Changes to a minibinder against a Campylobacter DUF4435 protein

The target is a DUF4435 domain-containing protein from Campylobacter.

Target sequence: MIKIYVEGKSDKIFLDLLCKNLKIDEFETIPIGGNNLSSSDLKSIKEDISDMRIEKICIIFDADDDYQKTKENLQQQLKNLQNEKIKIFLFPNNKDNKEIEILLTKIAKYPHFITCFKEYSKCLKDKGTILNEKELNKNLIYAYNQACGSGTKEICLDHYDLDHEYIKPLIDFLKA

Starting binder sequence: MSRREKREFARFIRRMGARARRAEKQTPITRALVRLARKAAKNGGQLSKSEYIQFGFLALLFRRRQAQ

Here is the predicted structure of the unmutated complex.
């Protein structure tokens, strides 16, 4: 069994779909509601370490603005739980900065929607709408899902290229 | 947003939703515009900030496809 700790519910939805697509037999994805492991989160991970049925404990968070700093912060949070079962991955690709939305943007099957949204967002800024980059990236993915899918913002893997080189680090991480 | 701006945007949403509903070819884009327009109608003509951004973009895509 693979236990997967993630920041939020959207991360859980994506990883559940991806793990099913990869035919990973047994997994459980737990959204913790942030990027800081609480005392109860750390206790849960400690219990997972001792559970003979759990082969791997994945911590999958966003890299945010500084991949290396985020990685070191997470390692510091886990310093008292050193164990070979614990594996860390940071979206988008365990190397670059930013979040899951950058991964999705890069593997999107229909990049013209991505380009068009970027032009549109520039117009919004010019007319005085204030949007930070994370907010724009989330809205880009919501709009993309609606434009390609059934008209809802929920992700469907059919509109993302899972053979794309950029998602390969995440897929290898999950299968390792 | 002022009361006047809210009314103008609500009118825009209703108009674009109606055009999307009447489009000869239905696509994910037209279905999304209709769905959001119906949501706004149930909420006093209003959408969330994120939904306004999404609606404006989907309306832009709809217009570009009509011009192709």
């Amino acid at each position: 069994m693979i236990k997967i700790y993630v920041e939020g519910k959207s991360d859980k939805i994506f990883l559940d779909l991806l793990c099913k697509n990869l035919k990973i037999d047994e997994f459980e994805t737990i959204p913790i509601g942030g990027n800081n492991l609480s005392s109860s989160d750390l206790k849960s991970i400690k219990e997972d370490i001792s559970d003979m049925r759990i082969e791997k404990i994945c911590i999958i968070f966003d890299a945010d603005d500084d991949y290396q700093k985020t990685k070191e912060n997470l390692q510091q949070q886990l310093k008292n739980l050193q164990n070979e079962k614990i594996k860390i991955f940071l979206f988008p690709n365990n190397k670059d900065n930013k979040e899951i939305e950058i991964l999705l943007t890069k593997i999107a099957k229909y990049p013209h929607f991505i380009t068009c949204f970027k032009e549109y967002s520039k117009c919004l800024k010019d007319k005085g709408t204030i949007l930070n980059e994370k907010e724009l990236n989330k809205n880009l993915i919501y709009a993309y899902n609606q434009a390609c899918g059934s008209g809802t913002k929920e992700i469907c893997l059919d509109h993302y290229d899972l053979d794309h080189e950029y998602i390969k680090p995440l897929i290898d991480f999950l299968k390792a | 947003m002022s009361r006047r701006e809210k009314r103008e945007f609500a009118r825009f949403i209703r108009r674009m939703g109606a055009r999307a509903r009447r489009a000869e070819k239905q696509t994910p884009i037209t279905r999304a515009l209709v769905r959001l327009a119906r949501k706004a109608a149930k909420n006093g003509g209003q959408l969330s900030k994120s939904e306004y951004i999404q609606f404006g973009f989907l309306a832009l895509l709809f217009r570009r496809r009509q011009a192709q």

All structures and binding effects described here are computed rather than measured.

Trial 1 makes F57K/L60Q in the binder's third helix. F57 lies against target C116, F117, Y120 and A143, and L60 also rests on Y120. When introduced into this binder, the pair is predicted to impair binding severely. The variant cannot be placed reliably on the target, plausibly because polar side chains suit this largely nonpolar patch poorly. The starting design remains the parent, the best design so far.

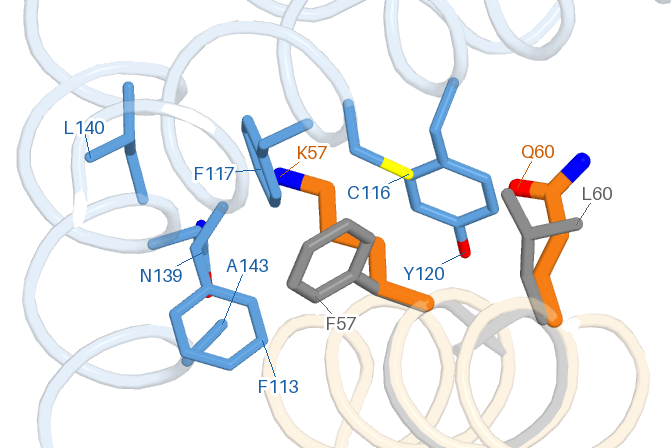
F57K/L60Q laid onto the parent's pose near target C116, F117, Y120 and A143, with old side chains gray, new ones orange and target residues blue. Throughout, dashed lines are the polar contacts of just the one model drawn; only those that persist from model to model count as bonds in the text.

Trial 2 pairs F57K with Q66L, farther along the same helix, where the glutamine has no lasting contact with the target. F57K/Q66L is a large predicted loss for binding, again without a dependable bound structure. Both trials share F57K, which makes it the likely cause: burying a charge in place of an aromatic ring is usually costly.

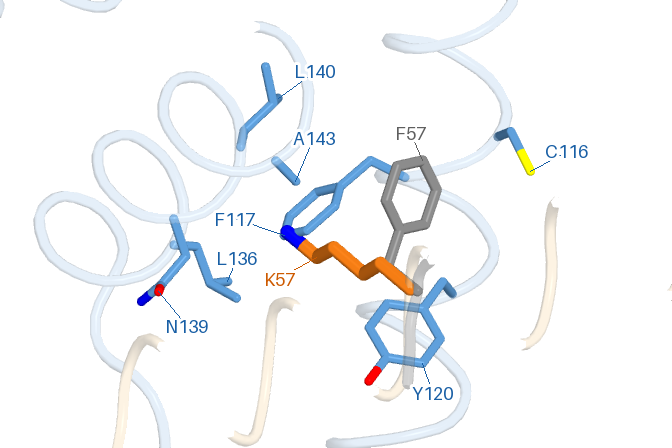
F57K laid onto the parent's pose among target F117, Y120, L136, L140 and A143.

Trial 3 makes I29T/K49Y. I29, in the second helix, touches target A147. K49, in the third, forms a salt bridge with target E135 and a hydrogen bond to the backbone of I130. With the parent as the baseline, the pair leaves predicted affinity about level, and it is not kept. T29 only grazes the target, while Y49 retains the backbone bond and trades the salt bridge for contact with target L131. The new packing may offset what is lost.

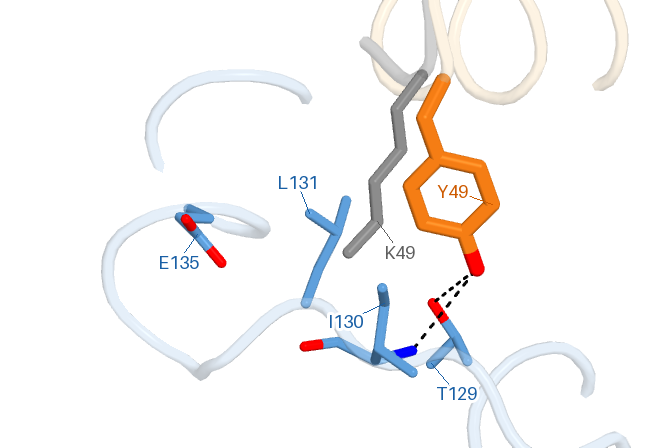
K49Y beside target T129, I130, L131 and E135.

Trial 4 makes Q54H/R65M in the third helix. Q54 hydrogen-bonds to target N139 and Q146 and leans on Y142, while R65 just brushes target F113. Provided both changes are present, the binder's hold is expected to tighten, and this variant becomes the parent. H54 preserves the glutamine's contacts and adds packing against target N139 and A143; M65 makes no consistent contact. Elsewhere, binder F57 and L60 gain contacts, while A32 and R35 let go of target G151. Closer packing along the third helix may explain the gain, but neither change can take sole credit.

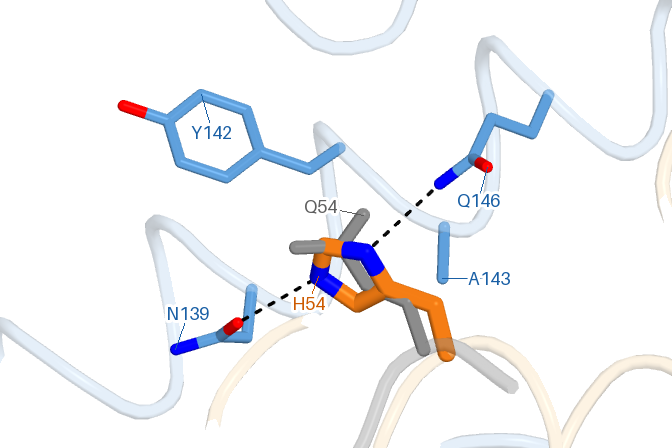
Q54H with target N139, Y142, A143 and Q146.

Trial 5 makes L36I/S50F. L36, in the second helix, scarcely reaches target Q146, and S50, in the third, hydrogen-bonds to target N139. If you make these changes, predicted binding goes down sharply, and no reliable complex emerges. Phenylalanine cannot supply serine's side-chain hydrogen bond and may crowd the site, though the branched isoleucine could also disturb its own helix.

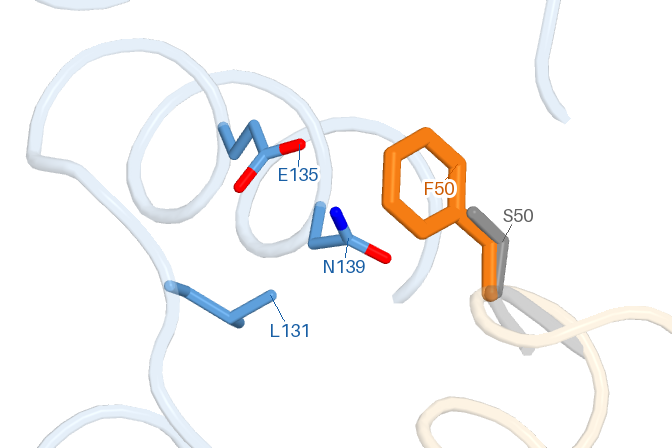
S50F near target L131, E135 and N139.

Trial 6 makes F9Q alone, in the first helix, where the phenylalanine has no regular contact with the target. In this binder, F9Q improves predicted binding, and it is carried forward. Q9 stays off the interface too, although binder R35 recovers a hydrogen bond to the backbone of target G151. The effect is presumably indirect, since contacts at position 9 do not explain it.

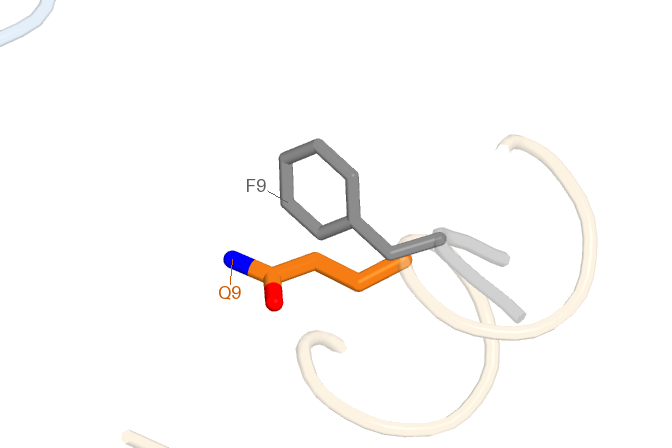
F9Q, with no target residue close enough to draw.

Trial 7 makes H54Q/L60F, restoring the original glutamine. In the parent, H54 bonds to target N139 and Q146 and sits against Y142 and A143, while L60 touches target C116 and Y120. The pair is a computed gain for binding and gives the new parent. Q54 keeps the hydrogen bonds but gives up A143, and F60 spreads across target C116, E119 and Y120. Binder K49 and I53 shift their contacts toward target E135. The ring's broader coverage is a plausible reason for the gain, though this trial does not isolate it.

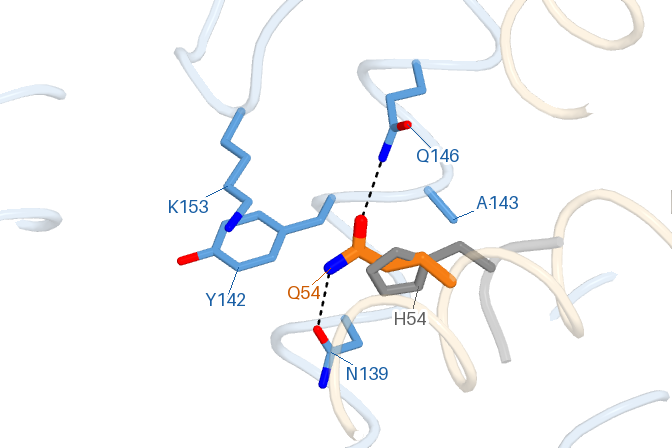
H54Q with target N139, Y142, A143 and Q146.

Trial 8 makes R35H/G56Y. R35, in the second helix, now hydrogen-bonds to target Q146, and G56, in the third, lightly touches target Y120. Relative to the parent, the pair greatly lowers predicted affinity, and the variant's placement is uncertain. Histidine may be too short to keep the bond, or tyrosine may not fit where there was only glycine.

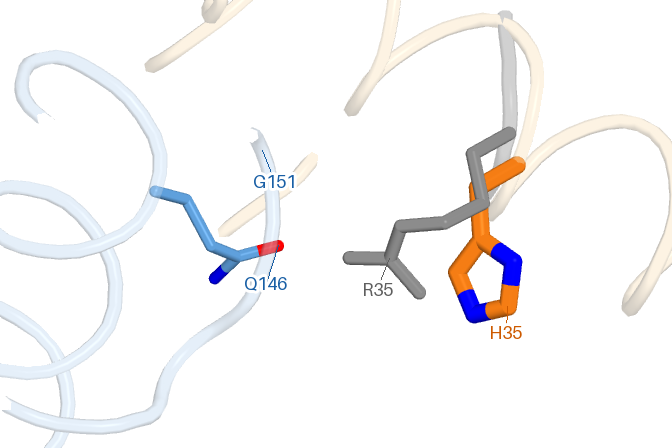
R35H near target Q146 and G151.

Trial 9 makes L36K/R64M. L36 has only glancing contact with target Q146, whereas R64, late in the third helix, lies on target C116 and forms a salt bridge with E119. With both changes present, the binder's hold is expected to loosen greatly. There is no trustworthy structure to inspect, but methionine cannot form the salt bridge, and a charge at position 36 may unsettle the binder's own packing.

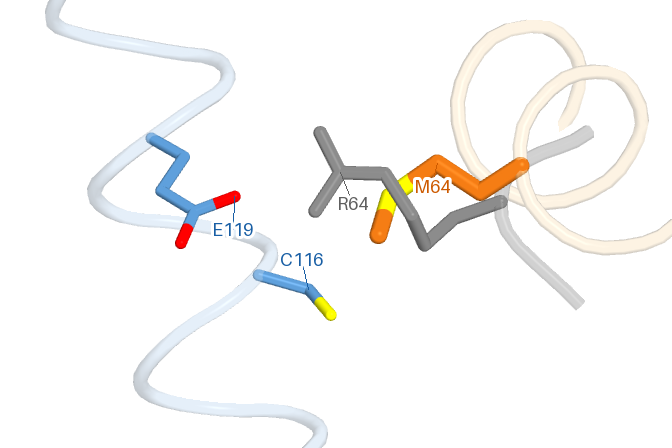
R64M beside target C116 and E119.

Trial 10 makes P28V/I53L. P28, in the second helix, rests on target C148 and G149, where a helix gives way to a loop. I53, in the third, meets target E135 and N139. If you make this pair of changes, modelled binding falls steeply. V28 exchanges C148 for A147, and L53 exchanges E135 for L136. Both remain nonpolar and in contact, so exact shape may matter, but these small shifts do not readily explain so large a loss.

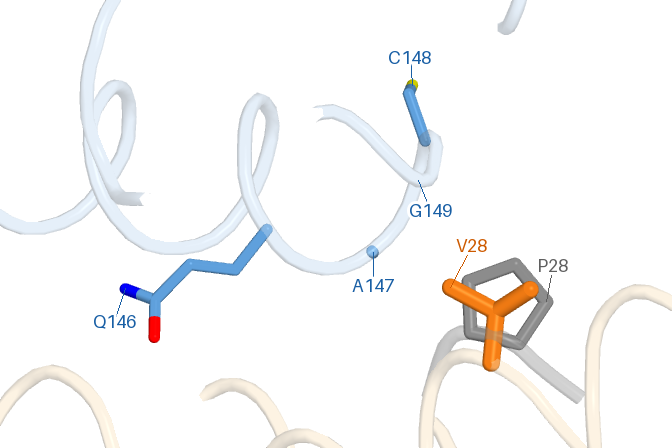
P28V with target A147, C148 and G149.

Trial 11 makes P28T/A32R, replacing the same proline along with a second-helix alanine that just reaches target Q146. Together they are predicted to impair binding badly. R32 hydrogen-bonds to Q146, but binder R35 loses its own bond there, and T28 only skims the patch that proline covered. The new arginine may merely displace an existing interaction while packing at position 28 weakens.

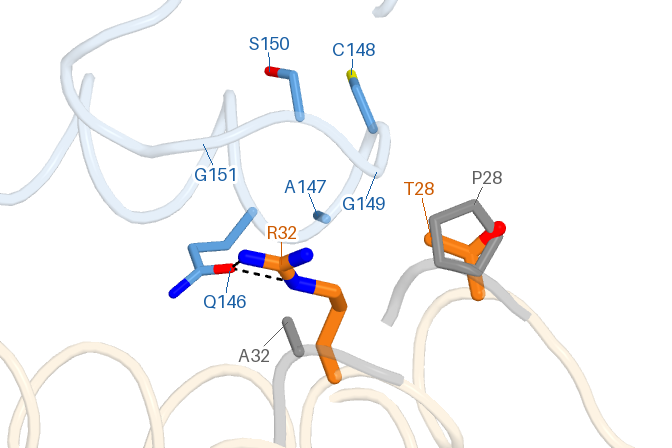
P28T/A32R along target residues Q146 to G151.

Trial 12 makes I29W/Q54R. I29 now contacts target F113 and A147, and Q54 bonds to target N139 and Q146. The pair is a heavy loss for predicted binding. W29 keeps only F113, R54 holds Q146 but loses N139, and binder K49 loses its salt bridge. Both replacements may be too large; glutamine and histidine at position 54 each bridge N139 and Q146, which the longer arginine does not.

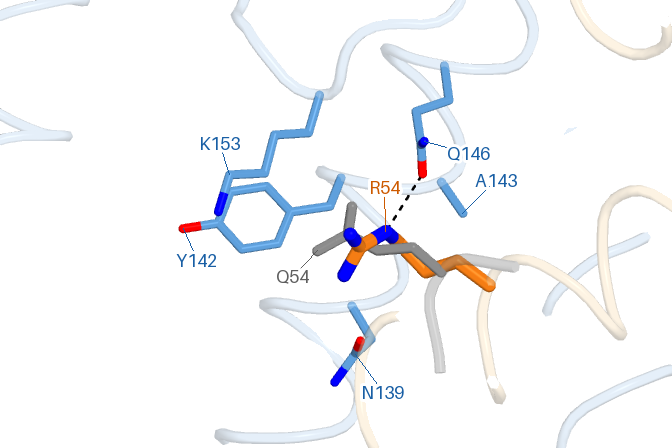
Q54R with target N139, Y142, A143 and Q146.

Trial 13 makes P28S/R64V, changing the proline on target C148 and G149 and the arginine paired with target E119. Against the parent, this lowers computed affinity by a wide margin. S28 gains a hydrogen bond to the backbone of target A147 but leaves C148, and V64 makes no lasting contact. Either change could be responsible, since every trial altering P28 or R64 has fared poorly, always alongside a second change.

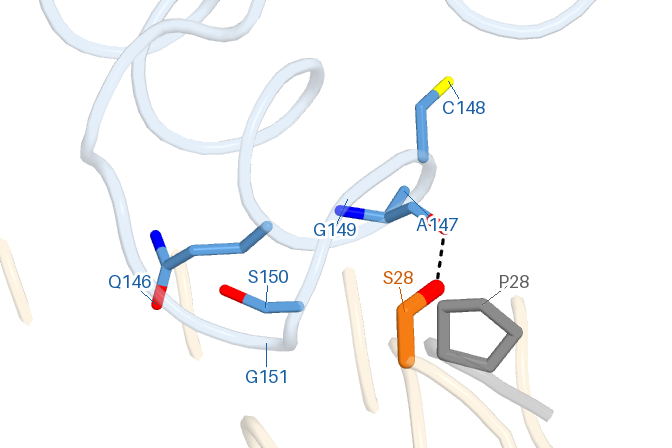
P28S near target A147, C148 and G149.

Trial 14 makes F60L/M65R, returning both positions to their starting residues. F60 covers target C116, E119 and Y120, while M65 has no steady partner. With these reversions, the binder's hold is predicted to loosen. L60 reaches only Y120, and R65 brushes target F113. Read alongside trial 7, this supports a benefit from the ring at position 60, although position 65 may contribute.

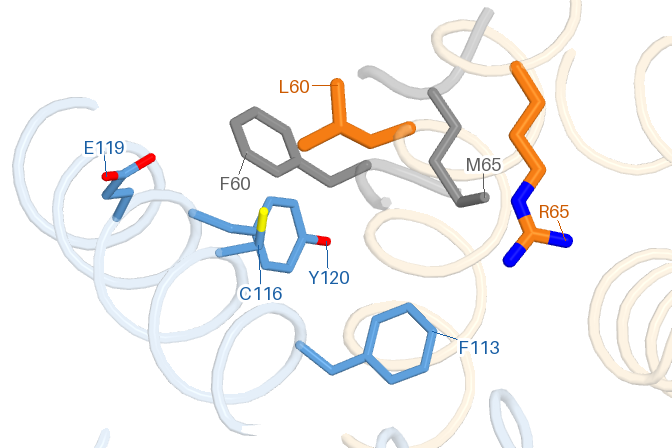
F60L/M65R with target F113, C116, E119 and Y120.

Trial 15 makes I29G/L61D. I29 touches target F113 and A147, and L61, in the third helix, nestles against target F113, C116 and F117. If you make both changes, predicted binding goes down. G29 hardly meets the target, and D61 stays beside F113 and C116 but loses F117. Lost nonpolar packing and a charge against a hydrophobic patch are both likely costs.

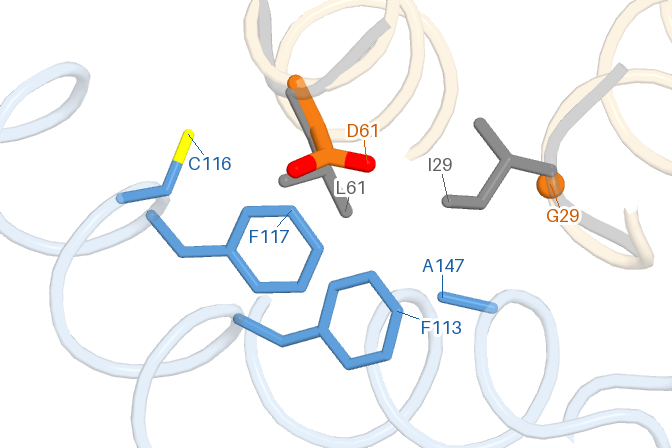
I29G/L61D near target F113, C116, F117 and A147.

The best design overall comes from trial 7. It carries F9Q/L60F/R65M, with position 54 back at glutamine, and is predicted to bind far better than the starting design.

Final binder sequence: MSRREKREQARFIRRMGARARRAEKQTPITRALVRLARKAAKNGGQLSKSEYIQFGFLAFLFRRMQAQ

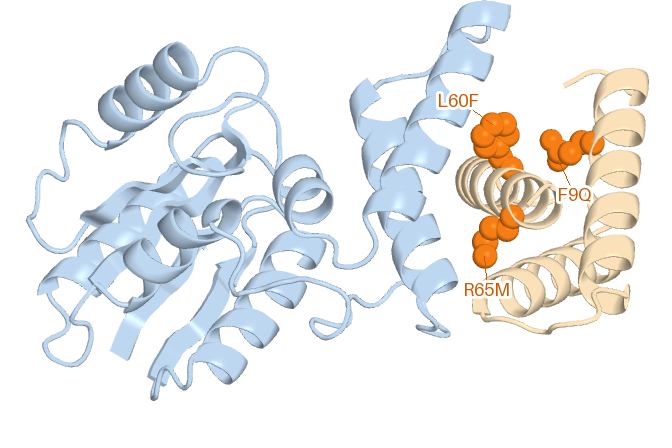
The whole final complex, with the target pale blue, the binder pale orange and the side chains of F9Q/L60F/R65M as orange spheres.

The predictions favor a binder whose third helix lays a nonpolar face on the target's helices. Aromatic F57 sits at the center, among target F117, Y120, L136, L140 and A143, with binder I53, L58 and L61 around it and a ring apparently preferable to leucine at position 60. Polar contacts border this face: glutamine or histidine at 54 bridges target N139 and Q146, R35 bonds to target Q146, and K49 and R64 pair with target E135 and E119, though tyrosine at 49 appears tolerated. From the second helix, P28 and I29 cover target A147 to G149 and F113. Away from the interface, glutamine is favored over phenylalanine at position 9.

The predictions disfavor charge at binder positions 57 and 61, bulky residues at 50 and 56, arginine at 54, and replacement of P28 or R64. All of these cautions come from paired changes, so the best supported are those that recur: keep the ring at 57, the proline at 28 and the arginine at 64.